# Stepwise edits to a nanobody against a mycobacterial TetR family regulator

The target was a TetR family transcriptional regulator from Mycobacterium, possibly a single domain of it. The site was largely helical and rich in acidic residues, with exposed hydrophobic side chains and an adjoining aromatic loop.

Target sequence: MSNVLDAISTEHRPVIEQELENRNPALFDELRRTEKPTNEQSDAVIDLLSDALMKTFGPDWVPNDYGLKIERAIDAYLETWPIYR

Starting nanobody: EVQLVESGGGVVQPGGSLRLSCAASGFTLSSYSNYWYRQAAGIERELIASILRKDYPHYVDSVKGRFTISRDNSENTMYLQMNSLRAEDTGLYYCAAMRSEDGTNDLTGYWGQGTLVTVSS

A model of the two together, with the target as the first chain:
């Protein structure tokens, strides 16, 4: 069975994996062993990606090209794994 | 006509509260990621809070626990509730809405002109 990350489109998966590996490798390992994320796991992913996105804003007050990839990846994650509360 | 207009700024004592509004016209605010920035005199503009297209808020550490971002899609308006205000929160507060389309690097963005918040005794 596919893990949480395998369900995400191949275009957007690499940036999510890169940020997970860099910022929270334990969560990365959890998601690779899980078929569906919990709300808490998804919250942690989006929080980590949002923080990374904010750090890409430069002197022109917009995200750089990497930040745009992160923003699109957040959308892709949430399309795959909506968080219902 | 496309606009973002901030309002709600003013003068408040330390420990006080203000609620800022960012009203959008000419486009749907929730189709974009929305942001609040602030800029104090002599300091670089600081990104302080975001609310994503699916209503996920995120905050920088300096405001976490004190500020709350929200969006009312029926009014096409974003809000920033600011509590426990400190002198260092003084500055010009801007809202923005930004989106890039899949398959392009084109960024579509709209910015407001700012609303002034002054925290002083």
């Amino acid at each position: 069975m596919s893990n949480v990350l395998d369900a995400i489109s191949t275009e957007h998966r690499p940036v999510i994996e890169q940020e997970l590996e860099n910022r929270n490798p334990a969560l990365f390992d959890e998601l690779r062993r899980t078929e569906k994320p919990t709300n808490e796991q998804s919250d942690a992913v989006i929080d980590l990606l949002s923080d990374a996105l904010m750090k890409t804003f430069g002197p022109d007050w917009v995200p750089n090209d990497y930040g745009l990839k992160i923003e699109r990846a957040i959308d892709a994650y949430l399309e795959t794994w909506p968080i219902y509360r | 006509e496309v606009q973002l207009v901030e309002s709600g700024g003013g003068v408040v004592q330390p420990g006080g509260s203000l609620r800022l509004s960012c009203a959008a016209s000419g486009f749907t605010l929730s189709s974009y990621s929305n942001y609040w920035y602030r800029q104090a005199a002599g300091i670089e503009r600081e990104l302080i809070a975001s609310i994503l297209r699916k209503d996920y808020p995120h905050y920088v550490d300096s405001v976490k626990g004190r500020f709350t971002i929200s969006r009312d899609n029926s009014e096409n308006t974003m809000y920033l509730q600011m509590n426990s205000l400190r002198a260092e929160d003084t500055g010009l507060y801007y809202c923005a809405a930004m989106r890039s389309e899949d398959g392009t690097n084109d960024l579509t963005g709209y910015w407001g002109q700012g609303t002034l918040v002054t925290v002083s005794s």

Numbering runs sequentially along each chain and follows no antibody scheme. All structures and binding effects were model predictions, so experiments could give different results. Each step edited the template, meaning the best binder so far.

## Step 1: H58K

Binder H58, in CDR2, lay against target D47, S50, D51 and M54. With H58K, predicted affinity decreased relative to the template, and the edit was dropped. Lysine formed a salt bridge with D47 but lost D51, suggesting that one charge pair could not replace the ring's fit.

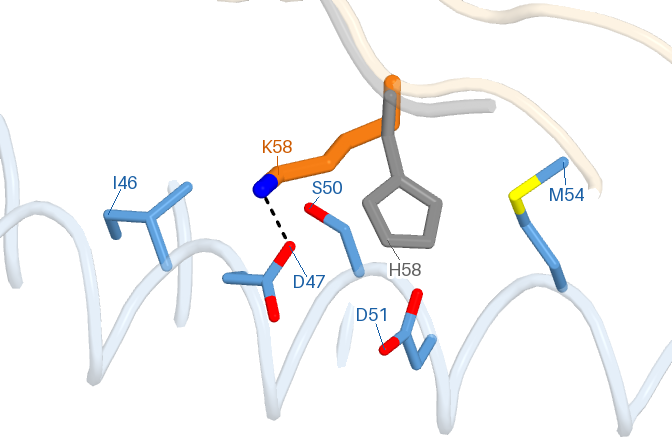
H58K near target D47, S50, D51 and M54, with the old side chain gray, the new one orange and target residues blue. Here and below, any dashes link polar atoms that lie close in one sampled model; some don't hold up in repeat predictions, and the text doesn't count them.

## Step 2: R99K and E101Y

In CDR3, binder R99 had no stable target contact, and E101 grazed target R72. Compared with the template, the variant showed a large predicted loss of affinity and was discarded. Its complex could not be modelled reliably, leaving the cause unknown.

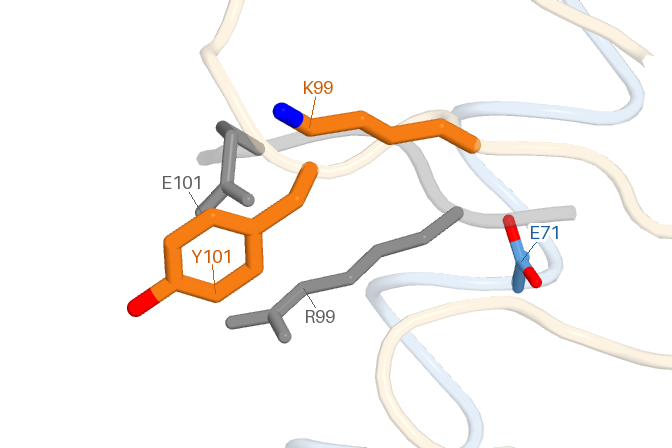
E101Y and R99K, shown with target E71.

## Step 3: Y56I and E101S

Binder Y56, in CDR2, rested on target I46 and I83, while binder E101 only skimmed target R72. The variant was predicted to lose affinity and was not kept. Isoleucine retained I46 but exchanged I83 for target L78, and serine still skimmed R72. Removal of the aromatic ring seemed the likelier cause.

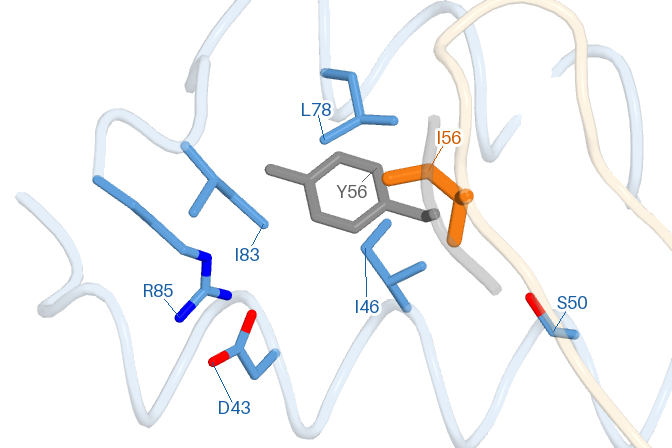
Y56I among target I46, L78 and I83.

## Step 4: S33F and L107V

Binder S33, in CDR1, hydrogen-bonded to target E71, and L107, in CDR3, contacted target V62. The edits were expected to weaken binding, so the template stood. Phenylalanine met target L53, E71, I74 and D75, while valine shifted to target L68. Replacing a hydrogen bond with a nonpolar ring beside carboxylates may have been costly.

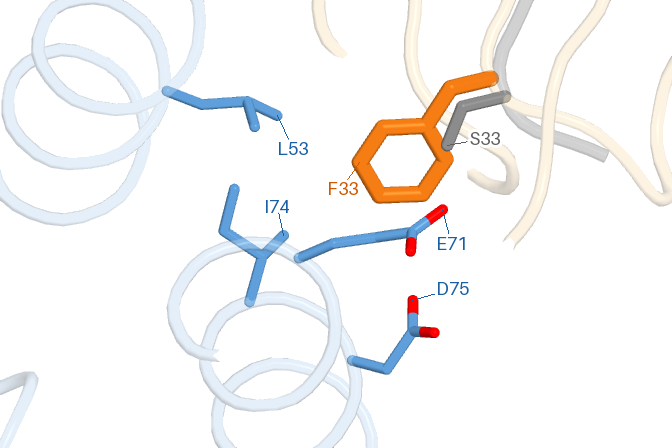
S33F beside target L53, E71, I74 and D75.

## Step 5: G103R and G109Q

Neither of these binder CDR3 glycines touched the target consistently. With both replaced, predicted affinity increased, and the variant became the template. Arginine found no lasting partner, glutamine just reached target V62, and binder M98 lost target F57. These contacts did not explain the gain, although a stiffer loop or added positive charge near an acidic target might have helped.

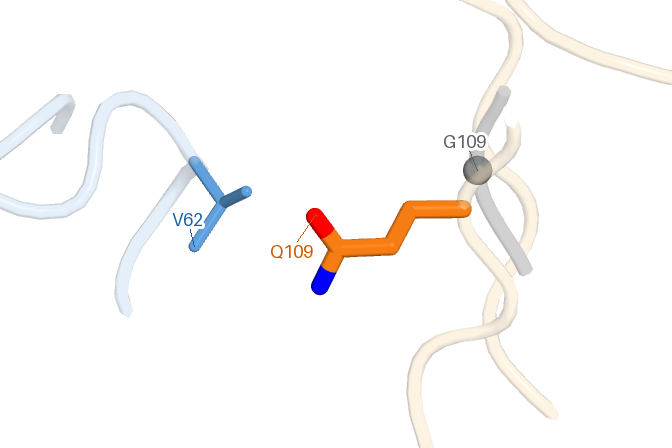
G109Q beside target V62.

## Step 6: R99H and D102G

Binder R99 still lacked a partner, whereas D102, also in CDR3, formed a salt bridge with target R72. Against the template, the variant showed a predicted gain in affinity, and both edits were carried forward. Histidine made no stable contact, and glycine brushed target D65, L68 and R72. Binder S100 and N105 lost hydrogen bonds, but T104 gained others to target D65 and settled against target N64. The loop may have found a better arrangement.

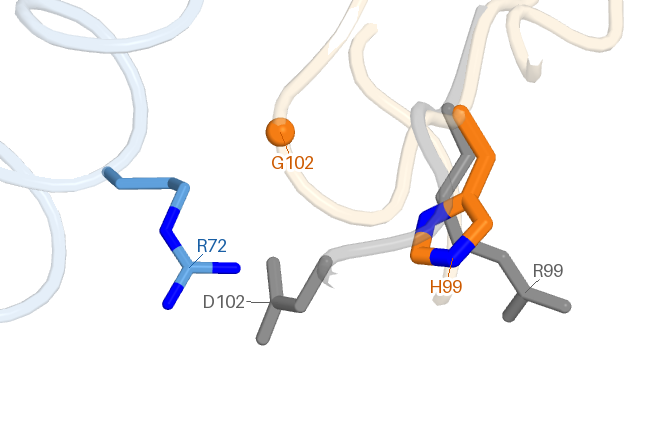
D102G and R99H with target R72, the old binder overlaid on the new pose.

## Step 7: H58T and L107I

Binder H58 spanned target D47, S50, D51 and M54, and binder L107 touched target V62. The variant lost much of its predicted affinity and was rejected. Threonine reached only S50, whereas isoleucine kept V62 and added target L68. The shorter side chain at 58 probably covered the helix poorly, though binder T104 also lost contacts.

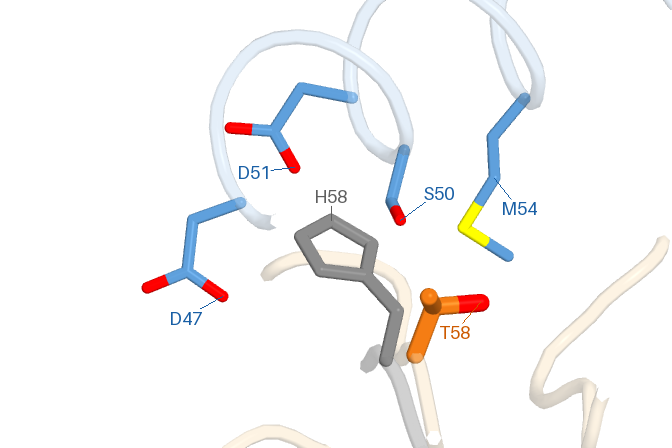
H58T with target D47, S50, D51 and M54.

## Step 8: L52I and Y56F

Binder L52, in CDR2, nestled against target L53 and I74. Binder Y56 now hydrogen-bonded to target D43 and D47, besides touching I46 and I83. The edits were expected to weaken binding greatly and were dropped. Isoleucine only grazed target I74 and L78, while phenylalanine kept the hydrophobic contacts without the hydrogen bonds. Either the altered branching or the missing hydroxyl could have been responsible.

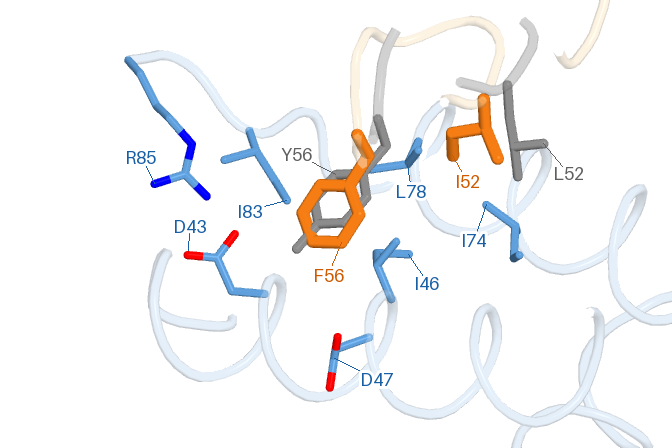
Y56F and L52I among target D43, I46, D47, I74, L78 and I83.

## Step 9: R53G and M98G

Binder R53, in CDR2, formed salt bridges with target E71 and D75, and M98, in CDR3, lay against target V62. With both changed to glycine, predicted affinity fell sharply, and the template was retained. No reliable placement emerged. Lost charge pairing, lost packing and greater flexibility were all plausible causes.

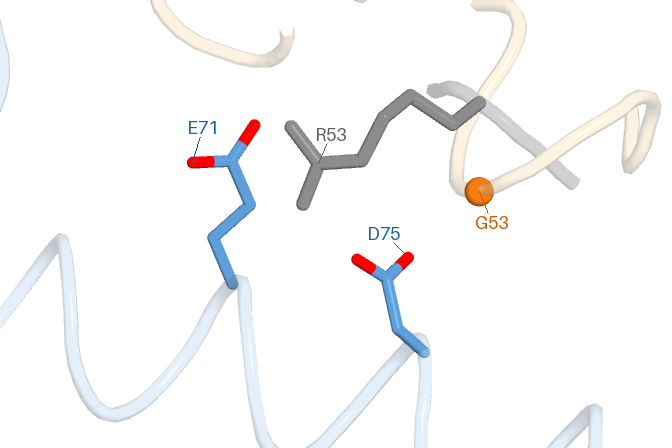
R53G, shown with target E71 and D75.

## Step 10: R53N and E101Q

Binder R53 paired with target E71 and D75, while binder E101 lay at the edge of target R72. Relative to the template, the variant showed a large predicted loss of affinity and was set aside. Asparagine made a hydrogen bond to D75, and glutamine had no steady partner. Together with step 9, this suggested that the acidic pair favored a long, positive side chain.

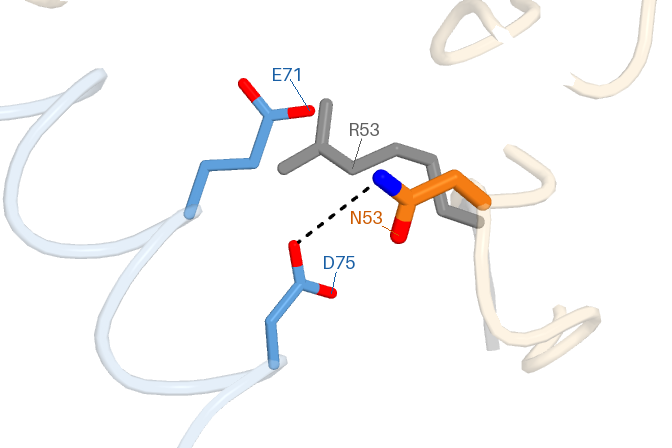
R53N beside target E71 and D75.

## Step 11: R103W and Q109K

Binder R103 lightly touched target D65 and L68, and binder Q109 brushed target V62. The variant was predicted to lose substantial affinity and was not adopted. Lysine leaned on V62, but tryptophan found no stable contact. Binder T104 lost its hold on target N64 and its hydrogen bonds to D65, which pointed to a disturbed CDR3 loop.

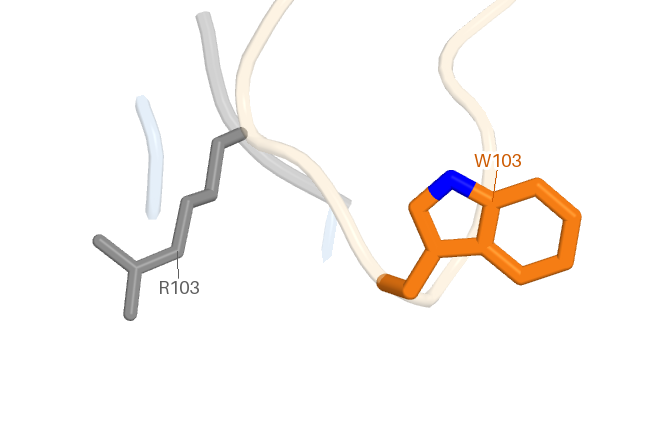
R103W, with the old binder overlaid on the new pose and no target residue near enough to draw.

## Step 12: L52M

Binder L52 sat against target L53 and I74. L52M was expected to improve binding and entered the template. Methionine kept both partners, while binder S33 and R53 gained packing against target E71 and D75, respectively, and binder H99 hydrogen-bonded to E71. The flexible, unbranched chain may have let its neighbors settle closer.

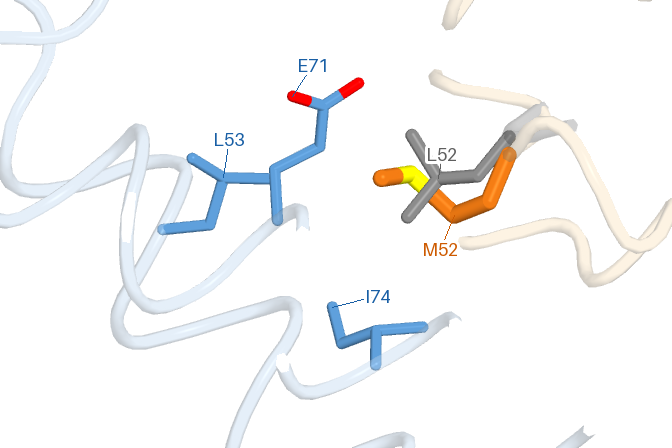
L52M among target L53, E71 and I74.

## Step 13: H99A and G102W

Binder H99 now hydrogen-bonded to target E71, as did the binder's G102 backbone to target R72. With these edits, predicted affinity decreased, and neither was kept. Alanine had no lasting contact, while tryptophan reached target E11, H12 and R72. The added surface apparently did not make up for the lost hydrogen bonds.

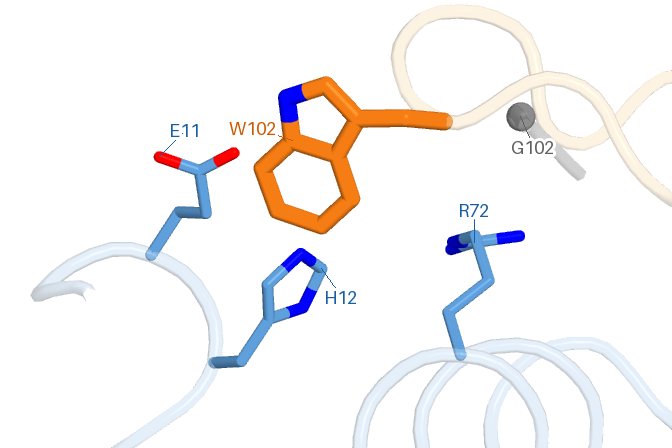
G102W near target E11, H12 and R72, the old binder overlaid on the new pose.

## Step 14: L107W

Binder L107 contacted target V62. Compared with the template, L107W showed a large predicted loss of affinity and was discarded. Tryptophan touched target V62, P63, L68 and E71 and hydrogen-bonded to the P63 backbone. However, binder S33, E44 and R53 lost packing, so the bulky ring may have displaced other parts of the interface.

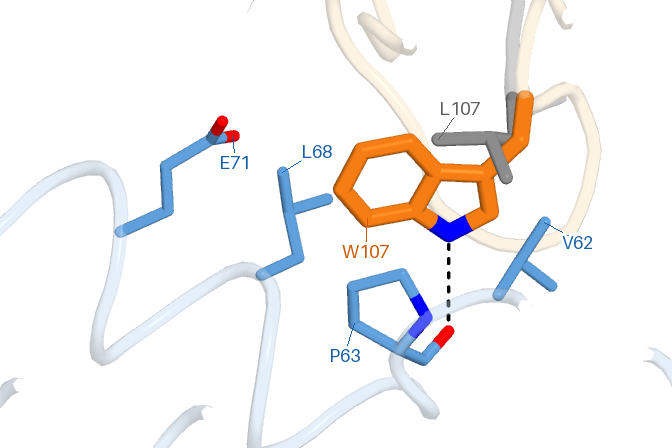
L107W among target V62, P63, L68 and E71.

## Step 15: H58W and S100Q

Binder H58 covered target D47, S50, D51 and M54. In CDR3, S100 touched target L68 and hydrogen-bonded through its backbone to target R72. The variant was predicted to lose affinity, leaving the template unchanged. Tryptophan hydrogen-bonded to D51 but lost D47, and glutamine kept both partners. Binder H99 lost its bond to target E71, perhaps because the larger side chains shifted the fit.

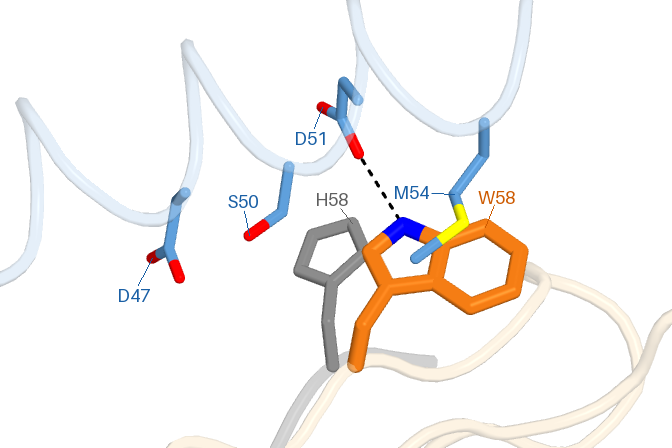
H58W with target D47, S50, D51 and M54.

## Step 16: Y56T

Binder Y56 hydrogen-bonded to target D43 and D47 and rested against I46 and I83. Y56T was expected to weaken binding greatly and was rejected. Threonine retained only I46, probably because it was too short to carry its hydroxyl to the aspartates or to replace the ring.

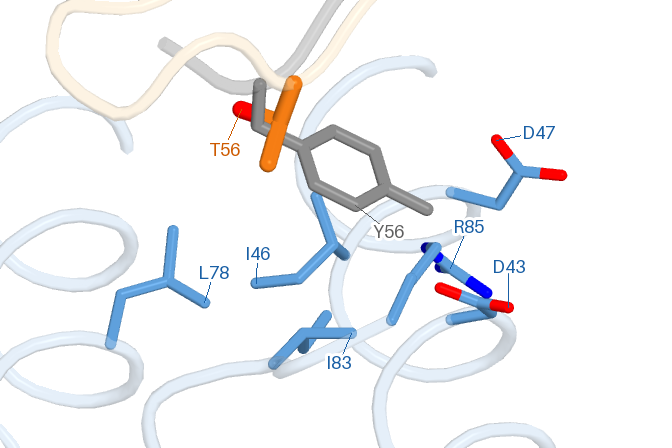
Y56T with target D43, I46, D47 and I83.

## The combined edits: L52M, R99H, D102G, G103R and G109Q

The best design overall came from step 12. It was predicted to bind far better than the starting nanobody, with a confidently modelled interface.

Final nanobody: EVQLVESGGGVVQPGGSLRLSCAASGFTLSSYSNYWYRQAAGIERELIASIMRKDYPHYVDSVKGRFTISRDNSENTMYLQMNSLRAEDTGLYYCAAMHSEGRTNDLTQYWGQGTLVTVSS

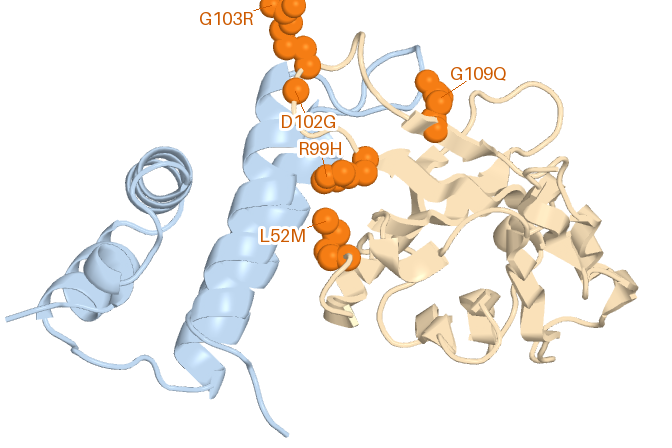
The final complex, with the target pale blue, the binder pale orange and side chains that differ from the start as orange spheres.

## What the predictions favored

The predictions favored a CDR2 matched to both acidic and hydrophobic surfaces. Binder R53 and K54 supplied positive charges for target D75 and E79. Binder Y56 combined a ring against target I46 and I83 with a hydroxyl for D43 and D47. Flexible M52 suited target L53 and I74, and binder H58 fared better than every variant replacing it.

In CDR3, the favored combination was H99, G102, R103 and Q109, although their separate contributions were unresolved, with T104 bonded to target D65 and a medium-sized L107 against target V62. Binder S33 provided a small polar partner for target E71. Binder Y35, Y37, E44, R45, L47 and W111 covered target M54, F57 and W61 but were never varied.

The predictions argued against shortening binder Y56 or enlarging L107 to tryptophan and, less directly, against removing the charge at 53 or adding aromatic bulk at 33 and 101–103. New local contacts seemed to offer little when they cost established ones elsewhere.